Side-chain swaps in a minibinder against bacterial gluconokinase

A lone arginine stands out in the site considered here on bacterial gluconokinase, the enzyme that phosphorylates gluconate: it sits on a strand, whereas the rest of the site is helix and loop. A helical minibinder of 63 residues was altered against this target, with each round starting from the best design so far. All structures and binding outcomes were predicted by computer, and none was measured.

Target sequence: MIVVLMGVTGSGKTTVGRALAGQLGWTFCDADDYHPAANVEKMHRGIPLTDEDRKPWLERLSRVLDDATARGESLVLACSALKHVYQEYLRHHGDAVRYACLCGSPELIAARLSARHGHFMNPSLLASQLEILDPPDDAIRVDVTGTPGEIAREIRGKLGL

Starting binder: QRETKRERNMRKMIYLIYYLVKIKGMSPEDAYALAAKFASKFDWLSEEEQEEARREAEEEYLQ

In silico complex, binder last:
């Protein structure tokens, strides 16, 4: 089984994702770790990624999901921005993929971004992430108030895990 | 339960306005102008809806 956590930078995907994987005994993967170096450089410059830039990234993510499926393993995938067409690409493997969208107030998300001093998000990059954030209709919506453990338990309850 | 496309797009603009003011330190006036450019570029909201998002951001989040 694969659970995809969606949300913008600062929504808590990584901390909630690690807590969720820890509670389930599953592997945790951060989709941002699979970007090719060219994409990482563009993001550091604040240049929005194109659909062409995302193709090799999506291919690497698909291989991660394929490898986990081949081993009979479950995982949690944190992914900040995932258009509908990218969701279809990941689902073509026939796996049980469930989506959770981490929702939060602007105040809470901004406070989390402020606490991360090393990487201020460029306004153009943030706007691009917001543009392509399109959770599927069957995604559960999860309030990001509370501890990561509490949020992870809410996700488990809504998914029957 | 289900959030409409309009509601999602409203939230995108409000979030961007808040970020520009509170994190980037822009004046609210400059933040509104920049967020409106992105909302128009990505066709998030009509001009009327952009004004509604501006008012909601100001009243609920930027006090």
């Amino acid at each position: 089984m694969i659970v995809v956590l969606m949300g913008v930078t600062g929504s808590g995907k990584t901390t909630v994702g690690r807590a969720l994987a820890g509670q389930l005994g599953w592997t945790f993967c951060d989709a941002d770790d699979y970007h090719p170096a060219a994409n990482v450089e563009k993001m550091h410059r604040g240049i929005p990624l194109t659909d062409e830039d995302r193709k090799p990234w999506l291919e690497r993510l698909s291989r991660v999901l394929d490898d986990a499926t081949a081993r009979g393993e479950s995982l949690v995938l944190a992914c900040s921005a995932l258009k509908h067409v990218y969701q279809e690409y990941l689902r073509h493997h026939g796996d049980a993929v469930r989506y959770a969208c981490l929702c939060g107030s602007p105040e809470l998300i901004a406070a989390r971004l402020s606490a991360r001093h090393g990487h201020f998000m460029n306004p153009s990059l943030l706007a691009s992430q917001l543009e392509i954030l399109d959770p599927p209709d069957d995604a559960i919506r999860v309030d990001v108030t509370g501890t990561p453990g509490e949020i992870a338990r809410e996700i488990r309850g809504k998914l029957g895990l | 339960q289900r959030e409409t496309k309009r509601e999602r797009n409203m939230r995108k603009m409000i979030y961007l306005i808040y970020y520009l003011v509170k994190i980037k330190g822009m004046s609210p006036e400059d933040a509104y102008a920049l967020a409106a450019k992105f909302a128009s570029k990505f066709d998030w909201l009509s001009e009327e809806e952009q004004e509604e998002a501006r008012r909601e951001a100001e009243e609920e989040y930027l006090q």

Below, residues numbered above 100 are the target's, and the others are the binder's unless stated. The starting design could not be placed reliably on the target.

The first round introduced Lys12Leu, and against the starting design the variant ranked lower for predicted binding. The swap removed a charge from helix 1, but neither version had a dependable pose to explain the result. It was dropped.

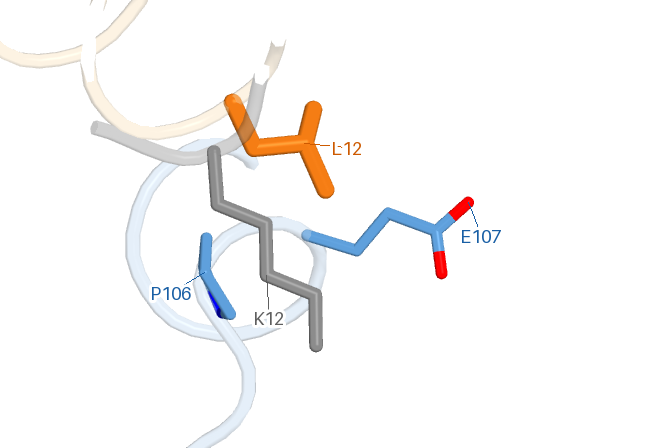
Lys12Leu near target Pro106 and Glu107, with the old binder laid onto the new pose (old side chain gray, new orange, target residues blue). Each close-up shows one of several predicted models, with close polar atoms joined by dashes; the text goes by what most predictions agree on, which may be fewer bonds.

After Arg8Phe and Tyr15His, both in helix 1, predicted binding was weaker. The placement remained too uncertain to interpret, and the starting design was retained.

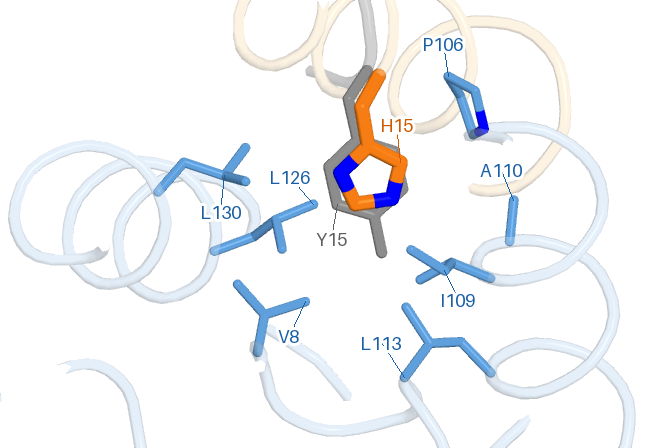
Tyr15His among target residues including Pro106, Ile109 and Leu130.

With Gln1Ser, modelled binding came out stronger, and the swap was kept. The binder now had an interpretable pose, although the N-terminal serine made no lasting contact, leaving the gain unexplained.

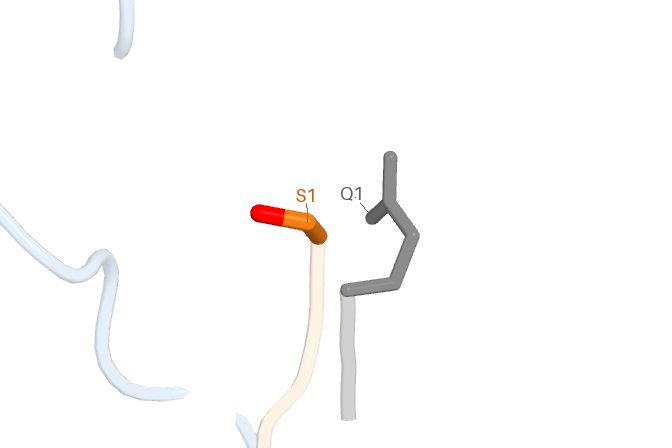
Gln1Ser, with no target residue near enough to draw.

Benchmarked against the best design so far, the Tyr15Leu and Phe42Tyr variant ranked higher for predicted binding. In helix 1, Tyr15 had hydrogen bonded to the Gly104 backbone and lain against Pro106 and Leu130; leucine settled against Pro106 and Ile109, a plausible nonpolar match. In helix 2, Tyr42 kept the phenylalanine's contacts with Ala127 and Glu131 and added Ser128. Both swaps were carried forward, their separate contributions unknown.

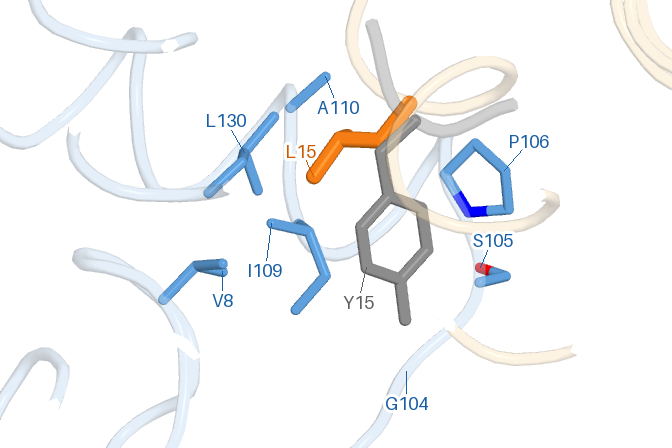
Tyr15Leu with target residues including Gly104, Pro106, Ile109 and Leu130.

Binding after Arg2Pro and Glu3Met was predicted to be about the same. At the start of helix 1, position 2 exchanged contact with Asp138 for a graze of Asp137, while Met3 rested against Arg141, which glutamate had only brushed. Small gains and losses may have cancelled, and neither swap was kept.

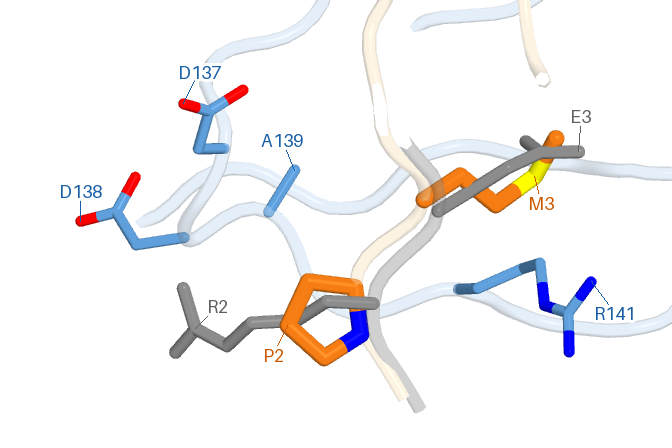
Glu3Met and Arg2Pro beside target Asp137, Asp138 and Arg141.

With Arg11Glu and Leu20Met in helix 1, computed binding came out stronger, and both were adopted. Arg11 had touched Cys103 but held a positive charge near Arg141; glutamate replaced that repulsion with a salt bridge. Met20 met Pro123 as leucine had, making the charge reversal the likelier cause, although it was not tested alone. Elsewhere, Ser1 gained a backbone hydrogen bond to Asp137, while Arg8 lost its salt bridge with Asp134 and now lay near Arg141.

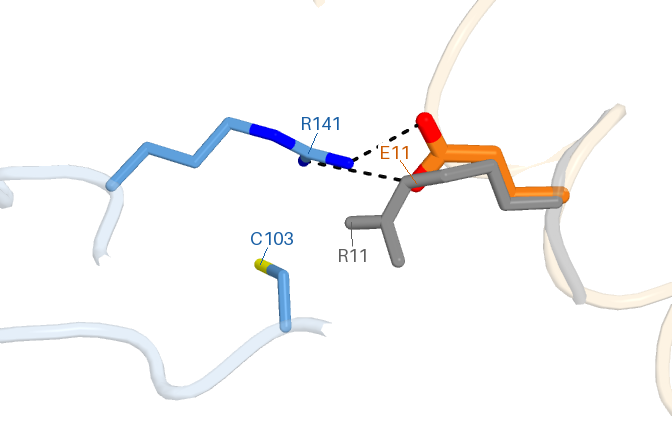
Arg11Glu with target Cys103 and Arg141.

The Leu16Ile and Tyr42Thr variant ranked far below the best design so far for predicted binding and was discarded. In helix 1, position 16 shifted from Leu126 and Ala127 to Ala127 and Leu130, while the short threonine lost Ala127 and Ser128, retaining only Glu131. Trp44 also left Ala127, and Tyr19 lost its hydrogen bond to the Met121 backbone. Either swap could have loosened the fit along this target helix.

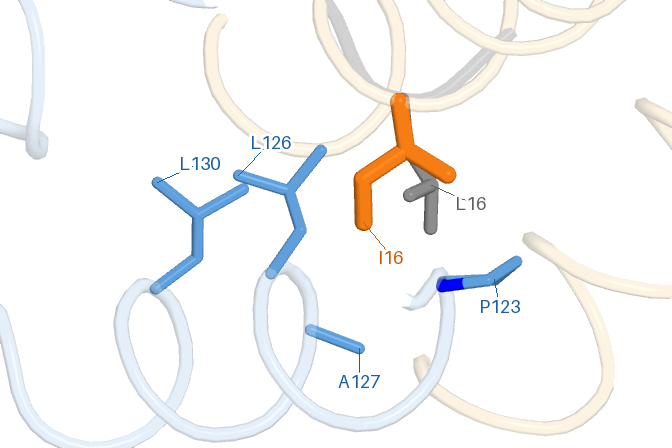
Leu16Ile with target Pro123, Leu126, Ala127 and Leu130.

Predicted binding after Lys12Leu and Tyr18Val was far weaker, and neither was kept. Lys12 had lain along Leu130 and hydrogen bonded to the backbones of Leu130 and Leu133, which a leucine side chain cannot do. Tyr18, also in helix 1, had covered Pro106, Glu107 and Ala110. The binder took a different pose, with Leu12 at Leu113 and Pro123 and Val18 at Leu130, suggesting that one or both original residues helped fix its orientation.

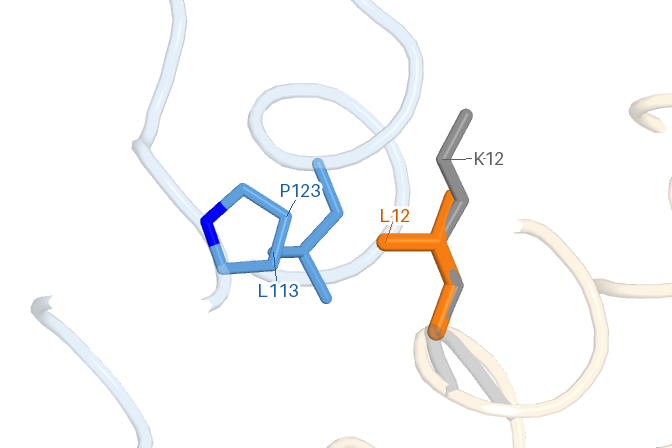
Lys12Leu near target Leu113 and Pro123, with the old binder laid onto the new pose.

With Glu3Met and Arg8Met, modelled binding came out about equal to the best design so far, which stood. Met3 reached Cys103 and Arg141, where glutamate had no stable contact. Arg8 had touched Pro135 and hydrogen bonded to its backbone; methionine lost that bond but lay against Leu133 and Pro135. Added packing and relief of repulsion from Arg141 may have compensated.

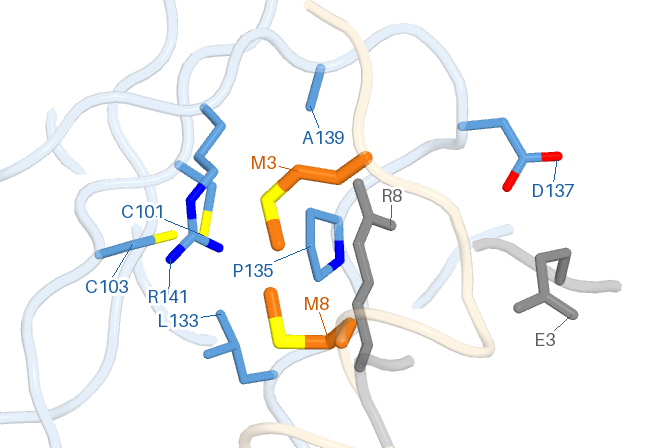
Arg8Met and Glu3Met with target residues including Cys103, Leu133, Pro135 and Arg141.

The next round combined Arg8Val and Tyr18Ile, which ranked far lower for predicted binding and were set aside. The pose changed: Val8 left Pro135 and merely grazed Pro123, while Ile18 moved from the tyrosine's patch to Leu130. These β-branched residues may have lacked the necessary reach, but their effects could not be separated.

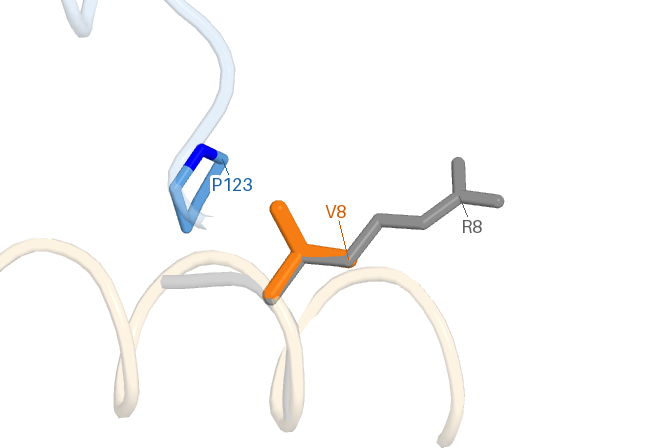
Arg8Val near target Pro123, with the old binder laid onto the new pose.

Binding after Phe38Ser was computed to be essentially unchanged. From helix 2, the ring had covered Pro123, Ser124 and Ala127, whereas serine scarcely reached Ala127. Those contacts apparently contributed little, though the design retained its phenylalanine.

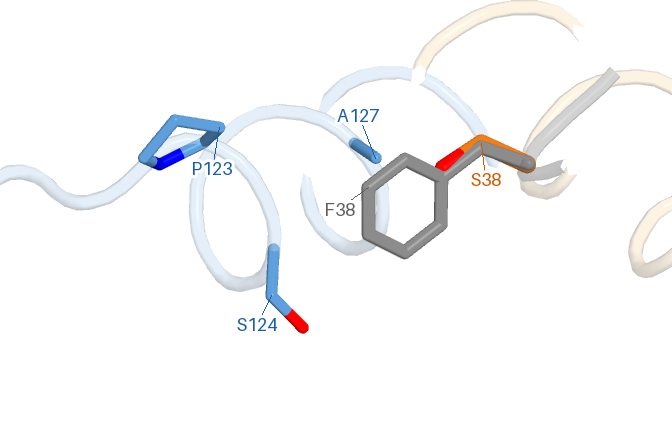
Phe38Ser with target Pro123, Ser124 and Ala127.

With Lys5Gln and Glu11Lys, predicted binding came out weaker, and the pair was dropped. Gln5, in helix 1, only brushed Asp134, and Lys11 had no lasting partner, so the salt bridges to Asp134 and Arg141 were both gone. The hydrogen bonds from Ser1 and Arg8 also disappeared. Lost charge complementarity was a likely cause.

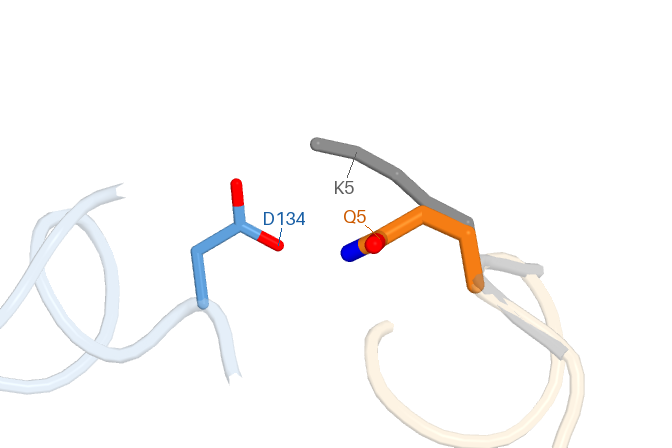
Lys5Gln beside target Asp134.

Against the best design so far, the Lys12Tyr and Glu60Met variant ranked far lower for predicted binding and was not kept. It could no longer be placed with confidence. Glu60, in helix 3, had only skimmed Glu107, so suspicion fell on Lys12, whose bonds to the Leu130 and Leu133 backbones a rigid ring would struggle to reproduce.

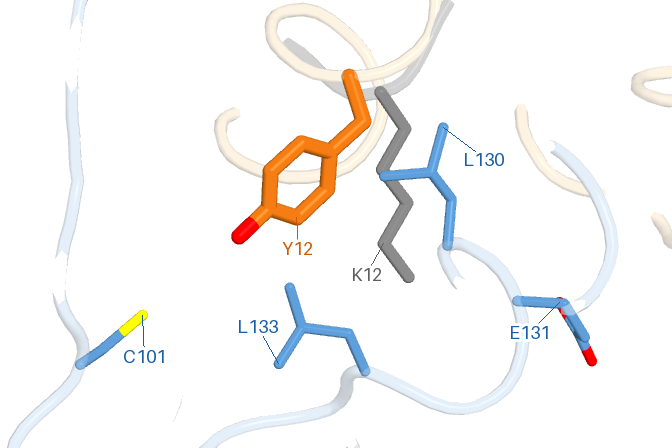
Lys12Tyr near target Leu130, Glu131 and Leu133, with the variant laid onto the earlier design's pose.

Modelled binding after Tyr19Pro was far weaker, so the tyrosine stayed. It had nestled among Ala110, Leu113, Met121 and Leu126 and hydrogen bonded to the Met121 backbone; proline kept only a contact with Met121. Besides vacating this nonpolar patch, proline may have strained helix 1, since it lacks a backbone amide hydrogen.

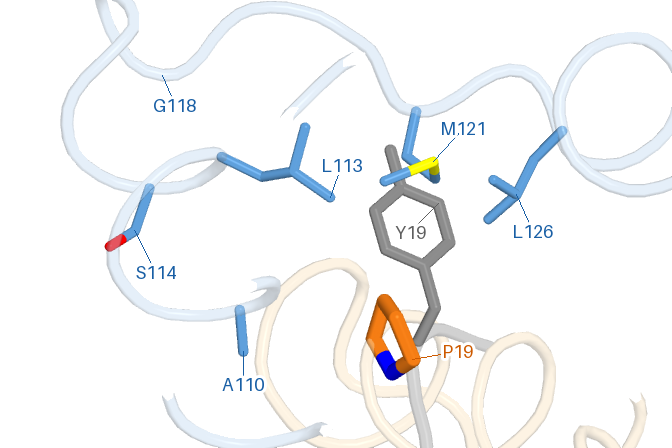
Tyr19Pro with target residues including Ala110, Leu113, Met121 and Leu126.

With Phe38Glu and Glu60Lys, predicted binding came out level with the best design so far, which was retained. Glu38 kept only Ala127 of the ring's partners, and Lys60 formed no steady contact despite its charge being opposite to that of Glu107. Both positions appeared tolerant.

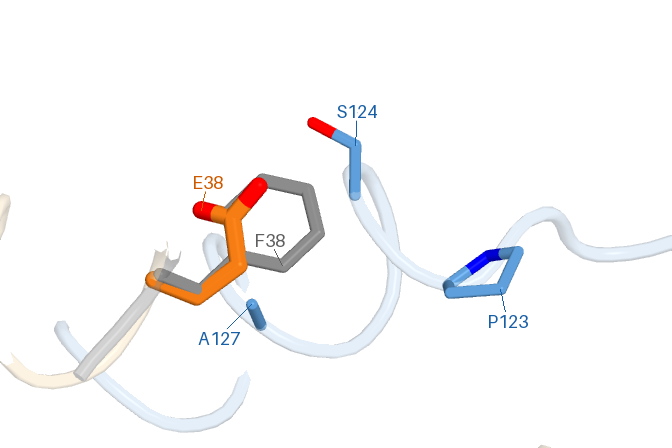
Phe38Glu with target Pro123, Ser124 and Ala127.

The Tyr18Asn variant ranked lower for predicted binding and was discarded. Asparagine held none of the ring's contacts with Pro106, Glu107 and Ala110. The pose shifted, separating Tyr19 from Leu113 and Ile23 from Ala110, which suggested that the ring also steadied its neighbours.

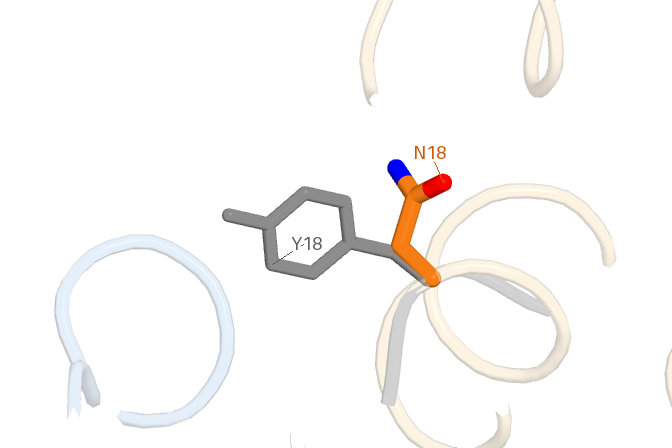
Tyr18Asn, with the old binder laid onto the new pose and no target residue near enough to draw.

Binding after Arg8Ser and Trp44Phe was predicted to be far weaker, and neither was adopted. Serine lost the arginine's hold on Pro135. Trp44, in a loop, had lain against Ala127, Leu130 and Glu131 and hydrogen bonded to Glu131; phenylalanine, smaller and lacking the indole NH, made no stable contact. Either loss could have driven the decline.

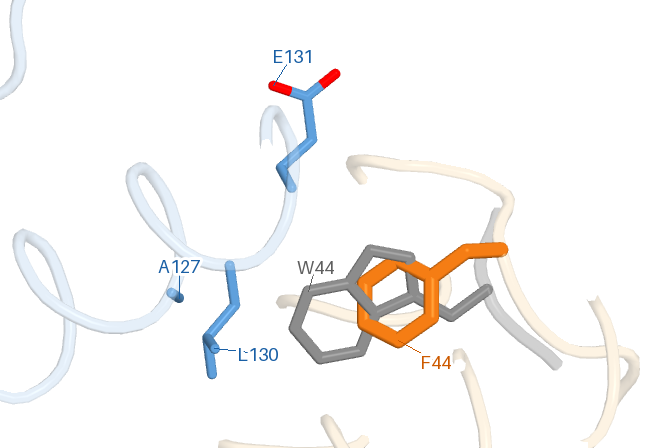
Trp44Phe with target Ala127, Leu130 and Glu131.

With Tyr18Gln, computed binding came out far weaker, and the swap was dropped. Glutamine touched Glu107 and hydrogen bonded to its backbone but abandoned Pro106 and Ala110. Tyr61 lost Pro106 and Glu107, Lys12 lost its bond to Leu133, and Glu60 faced the like charge of Glu107. A polar bond seemed a poor substitute for the broad ring, which none of the four replacements matched.

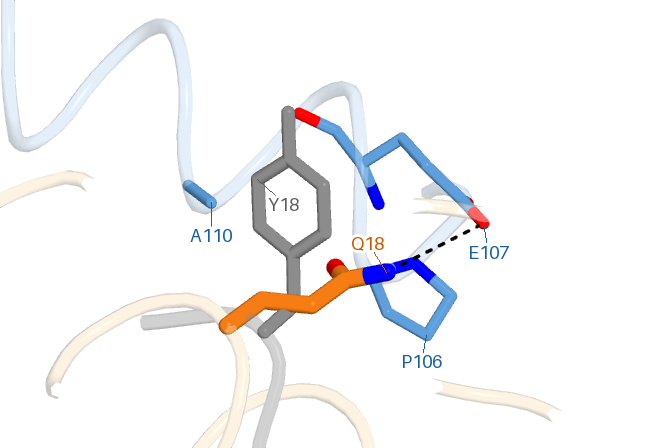
Tyr18Gln with target Pro106, Glu107 and Ala110.

The best design overall carried Gln1Ser, Arg11Glu, Tyr15Leu, Leu20Met and Phe42Tyr. It ranked far above the start for predicted binding, with a confidently modelled interface.

Final binder: SRETKRERNMEKMILLIYYMVKIKGMSPEDAYALAAKFASKYDWLSEEEQEEARREAEEEYLQ

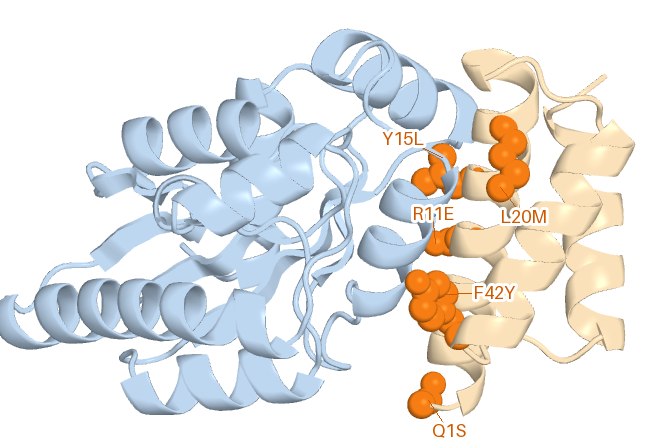
The final complex, with the target pale blue, the binder pale orange and side chains that differ from the start as orange spheres.

For this target, the predictions favor an interface carried mainly by helix 1. The clearest preferences, from single swaps, are for tyrosine at 18, over Pro106, Glu107 and Ala110, and at 19, among Leu113, Met121 and Leu126. Every variant lacking Lys12 also fared worse, suggesting that the Leu130 and Leu133 backbones need a long, flexible hydrogen bond donor.

Less certainly, because the swaps came in pairs, the predictions favor an acid at 11 facing Arg141, a base at 5 facing Asp134, a long side chain at 8 against Pro135, leucines at 15 and 16, and Tyr42 and Trp44 over Ala127 and Glu131. Positions 2, 3, 38 and 60 appear permissive. The changes to avoid are smaller aliphatic or amide residues at 18, proline at 19, leucine or tyrosine at 12, and probably a positive charge at 11 or smaller side chains at 42 and 44.